# A nanobody against the helical surface of FliS

An arginine stands out on the patch of the bacterial flagellar protein FliS studied here, the only positively charged residue in a helical site lined largely with hydrophobic side chains. The binder is a 126-residue nanobody. Every structure and every statement about binding below comes from computational prediction, not from measurement.

Target sequence: MQNTATYRTNKLNTYLANEILNSSPEKLLIKVFDYAIVSSQKHDIVKTNEAIQQLINALRFDNEEMSAISTGLLRLYQFCQDQMRKRNYDVVKEILVQLRETWINVFRQVNSNGL

Starting nanobody sequence: EVQLLESGGGLVQAGDSLRLSCAASGRTKTTLGMGWFRQAPGKEREFVAAISLVDDITYYADSVKGRFTISRDNAKNTVYLQMNSLKPEDTAIYYCAADGVRGFLFGFNEDNADYWGQGTQVTVSS

Here is the predicted structure of the unmutated complex.
Amino acid sequence: MQNTATYRTNKLNTYLANEILNSSPEKLLIKVFDYAIVSSQKHDIVKTNEAIQQLINALRFDNEEMSAISTGLLRLYQFCQDQMRKRNYDVVKEILVQLRETWINVFRQVNSNGL
Amino acid sequence: EVQLLESGGGLVQAGDSLRLSCAASGRTKTTLGMGWFRQAPGKEREFVAAISLVDDITYYADSVKGRFTISRDNAKNTVYLQMNSLKPEDTAIYYCAADGVRGFLFGFNEDNADYWGQGTQVTVSS
Repeated sequence: MQNTATYRTNKLNTYLANEILNSSPEKLLIKVFDYAIVSSQKHDIVKTNEAIQQLINALRFDNEEMSAISTGLLRLYQFCQDQMRKRNYDVVKEILVQLRETWINVFRQVNSNGL
Repeated sequence: EVQLLESGGGLVQAGDSLRLSCAASGRTKTTLGMGWFRQAPGKEREFVAAISLVDDITYYADSVKGRFTISRDNAKNTVYLQMNSLKPEDTAIYYCAADGVRGFLFGFNEDNADYWGQGTQVTVSS
């Protein structure tokens, strides 16, 4: 019974902190997306938007290139939060799935060439 | 899977206007941007205009700014390209394209476009 209640009952900040200590940053990001995807499938606006807010809070604006990507992500995350409030759950799920796939491909590319 | 169907092409005189339409069908909820490319004979396909379906921000190639307007009808999953003050240089096959998250984040371009229409011919005679 890895009933998802154990880490789902933790505050999201506690969830992220524990995952950073116990897993790579890539695995932590994927777990947040999976939590948001599952919550959106359950039509849980609060849990979905809290998870998305943690993704927003983790955005980095350290340099021009990162700021451009983070600005796009911010626009997309805020769109998802609004769509959840409008009960357009399937749109949000599809975006989160695509984001998850995009990050997996980015991680694989970085790891494979050492860049 | 998303299918894109262009319409509205044709033969016109320089200075005339045309409106192209691109109707999307299928799993259209996976698309976050739609837009137009064109290919003149003997040339590479080039970007014309795009609209974000997330926030309605529009983008134009410099060669068409002020003359072309991209817009959409949310209810019909349709994007329009209003082409005013047409020039012989605008003669091309116009292709509709659609992208998802990757195009939204990294740019609406040929590499990131997931779906393409078959194209519609626009011919502008002098």

Residues are numbered sequentially along each chain, not by an antibody scheme. Mutations are always in the nanobody, and each mutant is built from and compared with the reference, the best design so far.

In the starting model, CDR1 lies against target Val91, Glu94, Ile95 and Gln98, while CDR2 meets target Arg75 and Phe79. CDR3 spans the site, from target Ile69, Gly72, Leu73 and Leu76 across to Ile95, Gln98, Leu99 and Thr102.

## The polar contacts at Arg75 and Thr102

D55L replaces the CDR2 aspartate that forms a salt bridge with target Arg75. The mutation is predicted to weaken binding greatly, and the starting design remains the reference. No reliable pose emerges. Leucine is close to aspartate in size but has no charge, so the lost pairing with the arginine is the likely cause.

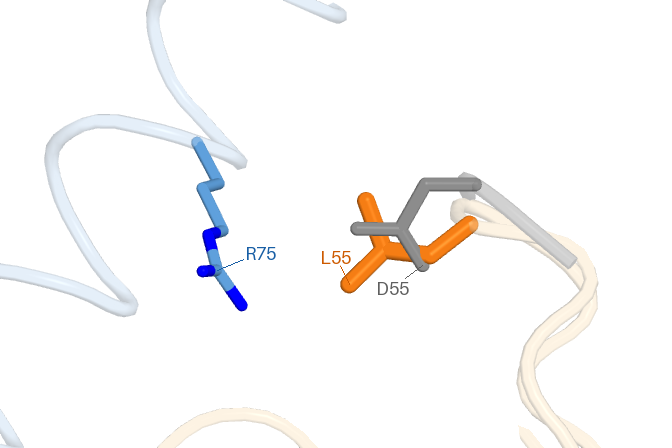
D55L beside target Arg75, with the old side chain in gray, the new one in orange and the target in blue. Here and below, any dashes link polar atoms that lie close in one sampled model; only those that persist from model to model count as bonds in the text.

Y59N/G100S/R102Q alters three marginal contacts: Tyr59 in CDR2 grazes target Arg75, while Gly100 and Arg102 in CDR3 brush target Gln98 and Thr102, respectively. The modelled interface improves, and this mutant becomes the reference. Gln102 hydrogen-bonds to target Thr102, Ser100 stays at the fringe of target Gln98, and Asn59 has no lasting contact. The pose also shifts, and binder Thr30 loses its backbone hydrogen bond to target Gln98. With so much moving, no single mutation can take the credit.

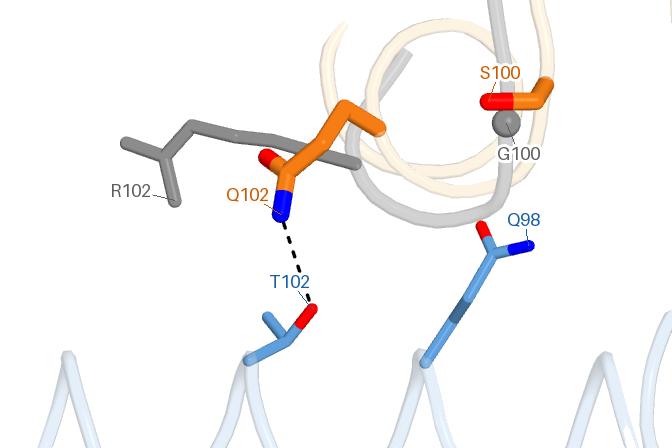
R102Q and G100S with target Gln98 and Thr102.

## The hydrophobic centre and its neighbours

In L32A/F104W/L105F, the CDR1 residue Leu32 gives up a light touch on target Leu76 and Ile95. In CDR3, Phe104 rests on target Gly72, Arg75 and Leu76, and Leu105 on target Leu73. The mutant ranks far lower, with no dependable placement on FliS. The larger rings may not fit against the helix, though the shortened side chain at 32 could also contribute.

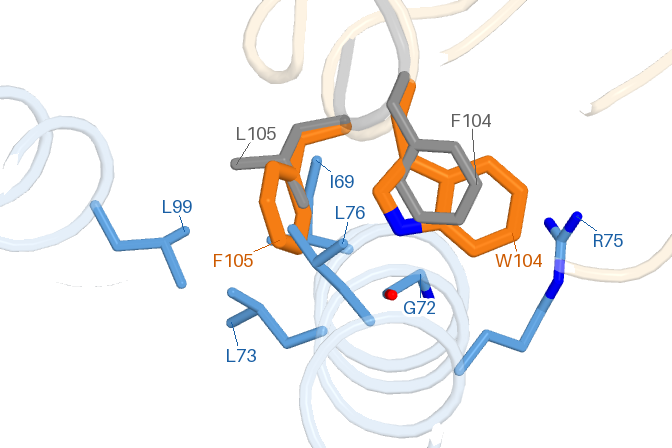
L105F and F104W laid onto the reference pose, near target Gly72, Leu73, Arg75 and Leu76.

V54Y/V101N changes two valines. Val54 in CDR2 sits against target Phe79, and Val101 in CDR3 nestles among target Leu76, Ile95, Gln98 and Leu99. The modelled interaction gets much weaker, and the complex is no longer predicted with confidence. A polar amide is probably costly in such oily surroundings, and tyrosine may be too bulky at 54.

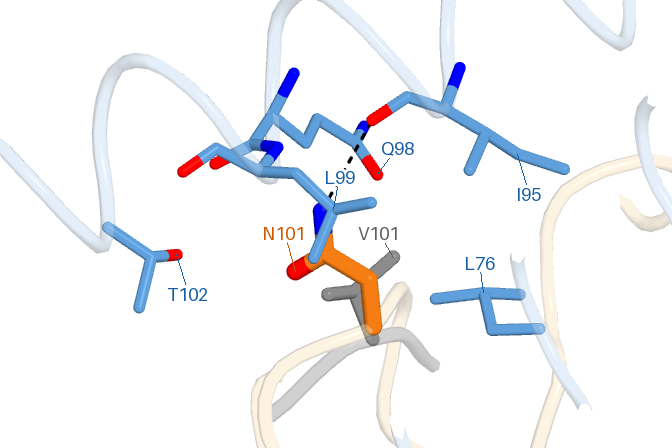
V101N among target Leu76, Ile95, Gln98, Leu99 and Thr102.

I57D/V101T/F104M revisits Val101, between the target helices, and Phe104, over target Gly72, Arg75 and Leu76. It also replaces CDR2 Ile57, which leans on target Arg75. The mutant ranks lower. Asp57 gains a salt bridge to target Arg75, Thr101 hydrogen-bonds to target Gln98, and binder Leu32 settles against target Ile95. However, Thr101 loses target Ile95 and Met104 loses target Gly72. The new polar bonds apparently do not make up for the altered hydrophobic packing.

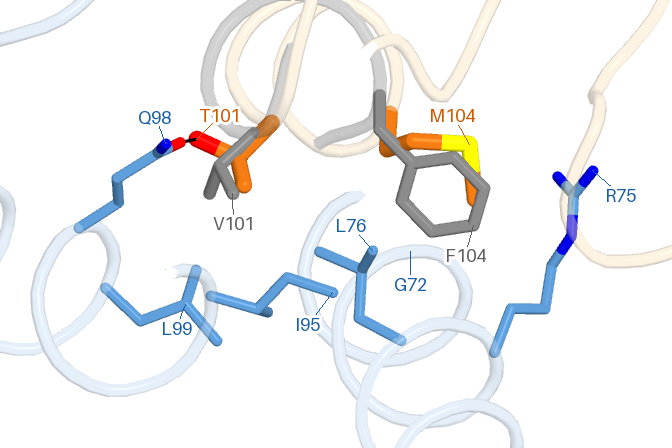
V101T and F104M, with the old binder laid onto the new pose, near target Gly72, Arg75, Leu76, Ile95 and Gln98.

V101I/L105I makes conservative swaps at Val101, which touches target Leu76, Ile95, Gln98 and Leu99, and at Leu105, which touches target Leu73. The modelled interface deteriorates. Ile101 no longer contacts target Leu76, while Ile105 keeps target Leu73 and adds Leu99. Both remain hydrophobic, which suggests that shape matters here as well as polarity.

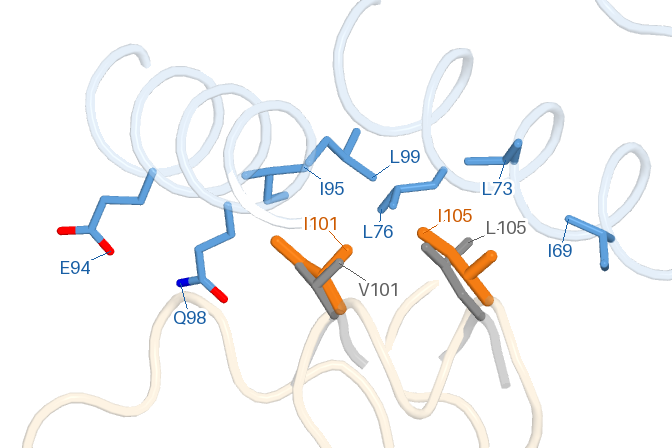
V101I and L105I with target Leu73, Leu76, Ile95, Gln98 and Leu99.

F104Y/L105Y puts tyrosines where Phe104 covers target Gly72, Arg75 and Leu76 and where Leu105 meets target Leu73. A large loss of binding is predicted, and no convincing pose remains. Hydroxyl groups may find no partners on this patch, and the ring at 105 may crowd it.

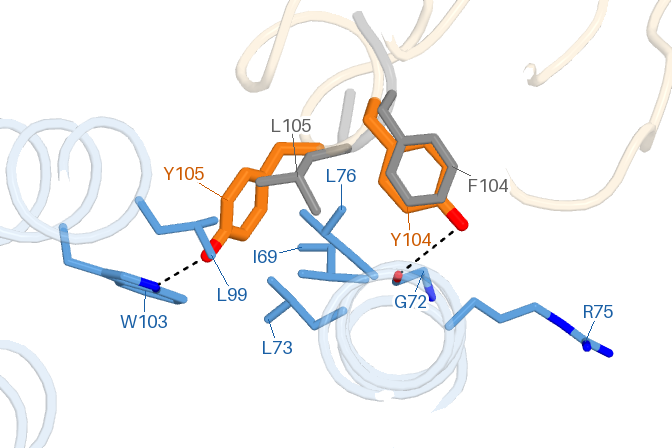
L105Y and F104Y with target Gly72, Leu73, Arg75, Leu76 and Trp103.

L32F/D55N/I57T enlarges Leu32, at the edge of target Leu76 and Ile95, and changes two neighbours of target Arg75: the salt-bridging Asp55 and the nonpolar Ile57. This mutant ranks far below the reference and cannot be placed reliably. Asparagine keeps the shape of aspartate without its charge, so the result agrees with D55L, although the other two mutations may share the blame.

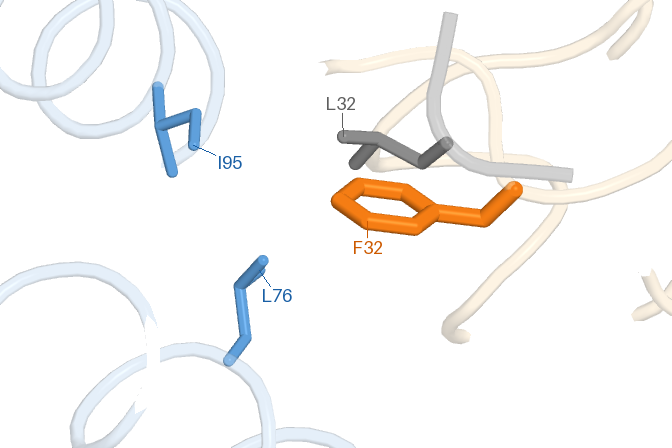
L32F beside target Leu76 and Ile95.

L53P/S100K/F106W involves CDR2 Leu53, which has no stable target contact, Ser100, which skims target Gln98, and CDR3 Phe106, which lies against target Ile69 and Thr102. The modelled interface deteriorates sharply, leaving the pose uncertain. Proline could distort CDR2, or either larger side chain could disturb CDR3, and this mutant cannot separate those possibilities.

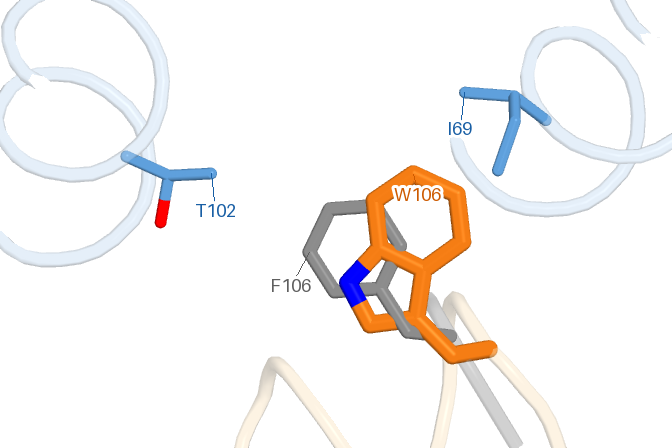
F106W laid onto the reference pose, beside target Ile69 and Thr102.

## The rim along Glu94, Gln98 and Thr102

Q102R restores the original arginine in place of the glutamine that hydrogen-bonds to target Thr102. Predicted binding is essentially unchanged, and the reference keeps Gln102. The arginine makes no persistent target contact. The hydrogen bond therefore seems worth little, and the earlier gain more likely involves Y59N, G100S or both.

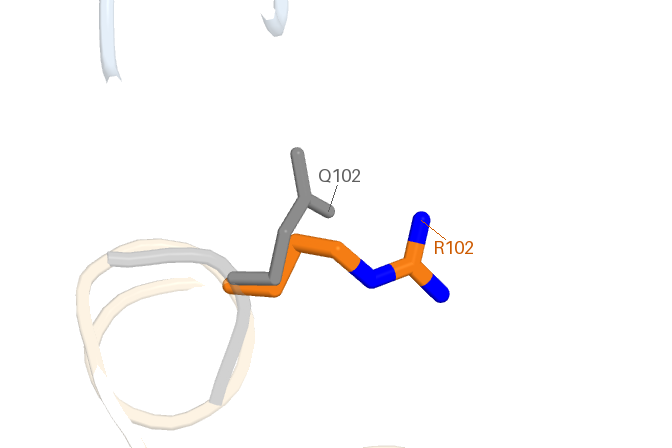
Q102R with the old binder laid onto the new pose, and no target residue near enough to be drawn.

T30V exchanges the hydroxyl of CDR1 Thr30, which rests on target Glu94, for a methyl group. This is predicted to strengthen binding, and the mutant becomes the reference. Val30 keeps target Glu94 and also reaches Val91 and Ile95. With the same branched shape and a fully nonpolar side chain, it probably suits these hydrophobic neighbours better.

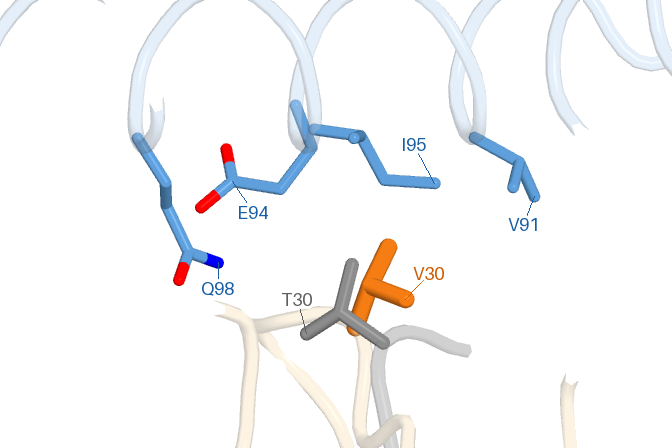
T30V with target Val91, Glu94, Ile95 and Gln98.

D99Q removes the charge of CDR3 Asp99, which makes no regular contact with FliS. The modelled interaction gets weaker. Gln99 also stays off the target, but contacts change elsewhere. Binder Ser52 gains a hydrogen bond to target Arg75, while Ser100 loses one that it makes to target Gln98 in the current reference. Binder Val101 lets go of target Leu76, and Phe104 of target Gly72. Position 99 may act indirectly, through the shape of the loop.

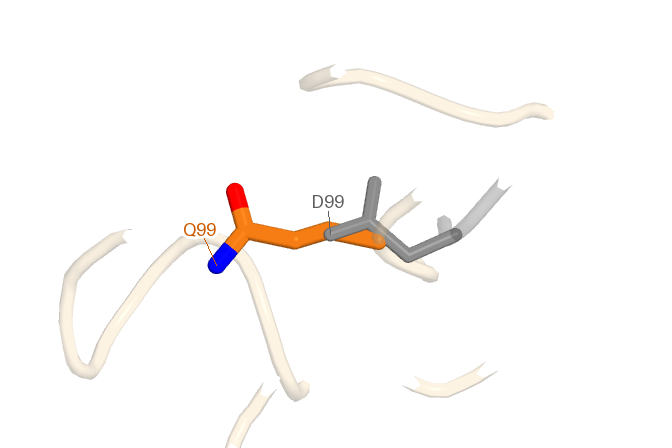
D99Q, with no target residue near enough to be drawn.

## The loops around Leu76 and Thr102

L53R/V101L/F104L changes Leu53, now just in reach of target Phe79, and Phe104, on target Gly72, Arg75 and Leu76. It also lengthens Val101, which contacts target Leu76, Ile95, Gln98 and Leu99 and hydrogen-bonds to Gln98 through its backbone. The mutant ranks far lower and yields no trustworthy pose. The leucines may fit the centre poorly, and an added positive charge in CDR2 may be unwelcome near target Arg75.

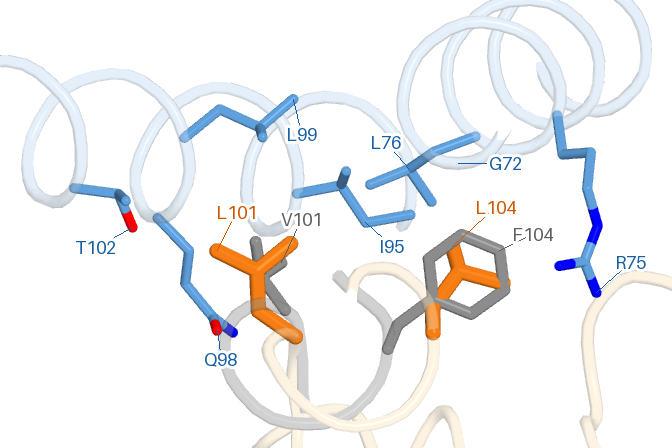
V101L and F104L laid onto the reference pose, near target Gly72, Arg75, Leu76, Ile95, Gln98 and Leu99.

L32P/D99Q pairs the mutation of the noncontacting Asp99 with a proline in place of Leu32, which now lies firmly against target Leu76 and Ile95. The modelled interface improves, and both mutations enter the reference. Pro32 keeps only target Leu76, and Gln99 remains off the target. As with D99Q alone, binder Ser52 bonds to target Arg75, Ser100 loses its bond to target Gln98, and Val101 leaves target Leu76. Binder Gln102 now lies against target Thr102.

Since D99Q alone ranks lower, the proline makes the difference, at least alongside Gln99. The contacts do not explain the gain well, but a stiffer CDR1 is one possibility.

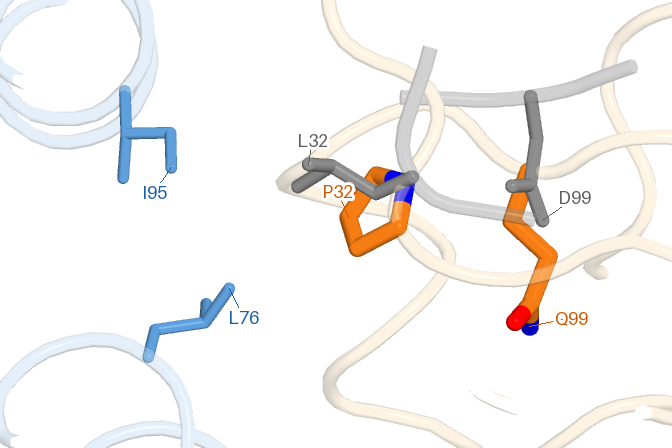
L32P and D99Q, with target Leu76 and Ile95.

Q102K/E110L replaces Gln102, which rests on target Thr102, and CDR3 Glu110, which has no lasting target contact. The pair is predicted to weaken binding. Lys102 still touches target Thr102 and Leu110 stays clear of FliS, so the contacts offer no explanation. Arginine at 102 makes little difference in an earlier reference, which hints at E110L without proving it.

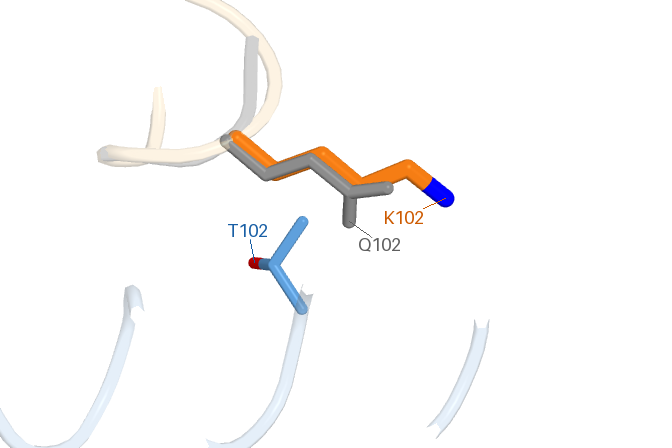
Q102K beside target Thr102.

## The Arg75 helix and the surface beside it

D55Y/I57L/F104R alters three neighbours of target Arg75: Asp55 forms the salt bridge, Ile57 now only grazes it, and Phe104 covers both it and target Leu76. The modelled interaction gets far weaker, with no credible pose. Removing the acid while placing a positive charge beside the target arginine is probably unfavorable on both counts.

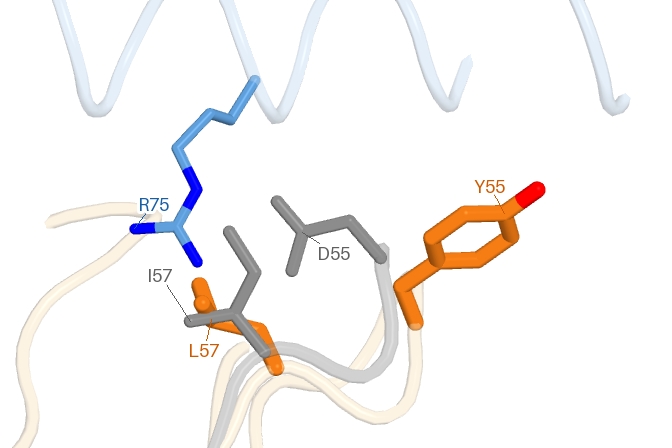
D55Y and I57L laid onto the reference pose, beside target Arg75.

L53T/D55Q/V101T introduces neutral polar side chains at Leu53, which brushes target Phe79, at Asp55, paired with target Arg75, and at Val101, on target Ile95, Gln98 and Leu99. The mutant ranks much lower. Thr53 still skims target Phe79, and Gln55 touches target Arg75 without a salt bridge. Thr101 again hydrogen-bonds to target Gln98 and loses Ile95. Binder Val54 picks up target Leu76 as Pro32 leaves it, and Ser52 loses its bond to target Arg75. Neutral polar contacts seem a poor trade for the charge pair and the nonpolar packing.

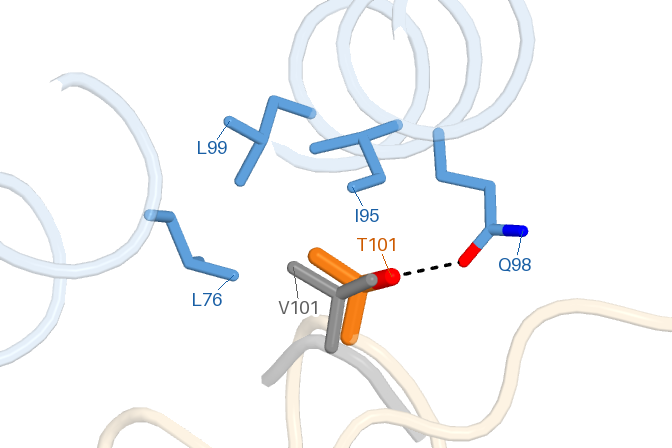
V101T with the old binder laid onto the new pose, near target Leu76, Ile95, Gln98 and Leu99.

V30H/F104M/L105I changes Val30, on target Val91, Glu94 and Ile95, together with Phe104, on target Arg75 and Leu76, and Leu105, on target Gly72 and Leu73. Predicted binding falls steeply, and no pose is well supported. Met104 and Ile105 each appear in an earlier mutant that ranks lower but keeps a pose. Their combination, or a larger and more polar residue at 30, may be too much for the interface.

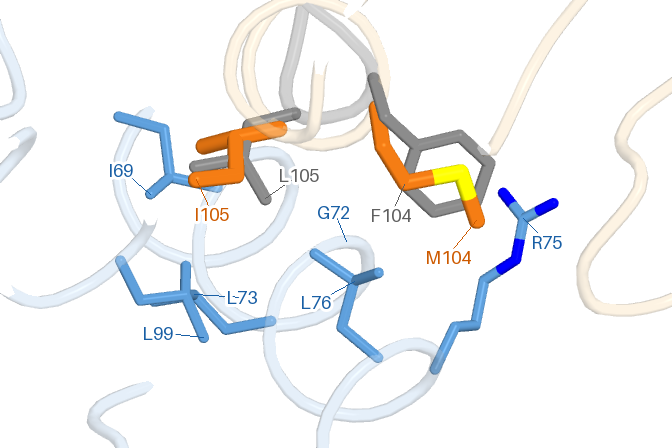
L105I and F104M with target Gly72, Leu73, Arg75, Leu76 and Leu99.

## What FliS asks of a binder

The best design is the reference set by L32P/D99Q, which carries T30V/L32P/Y59N/D99Q/G100S/R102Q relative to the start. It ranks far higher than the starting nanobody, and its interface is predicted with confidence.

Final nanobody sequence: EVQLLESGGGLVQAGDSLRLSCAASGRTKVTPGMGWFRQAPGKEREFVAAISLVDDITNYADSVKGRFTISRDNAKNTVYLQMNSLKPEDTAIYYCAAQSVQGFLFGFNEDNADYWGQGTQVTVSS

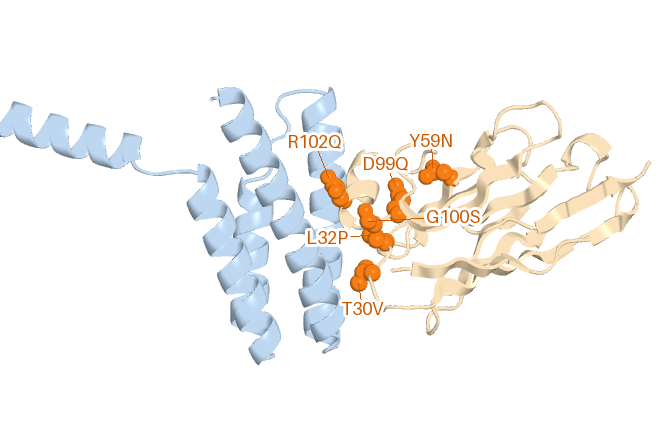
The final complex, with FliS in pale blue, the nanobody in pale orange and the side chains that differ from the start as orange spheres.

The predictions favor an acid at binder position 55 to pair with target Arg75, accompanied by a hydrogen bond from Ser52. Every mutant lacking Asp55 ranks far lower, although only D55L tests that position alone.

Around this charge pair, they favor closely fitting nonpolar side chains. Binder Val101 sits on target Ile95, Gln98 and Leu99, Phe104 on target Arg75 and Leu76, Leu105 on target Gly72 and Leu73, and Val54 on target Arg75 and Phe79. Every mutant that alters one of these ranks lower, but always with several mutations at once, so their individual importance is inferred.

In CDR1, the models prefer valine at 30, against target Val91, Glu94 and Ile95, and proline at 32, against target Leu76, the latter tested only with Gln99. Binder position 102, beside target Thr102, appears more tolerant, accepting glutamine or arginine about equally.

The changes to avoid, by these predictions, are removing the charge at 55, placing polar or larger side chains at 101, and enlarging or reshaping 104 and 105. A new hydrogen bond or salt bridge is not expected to pay off if hydrophobic packing is lost along with it.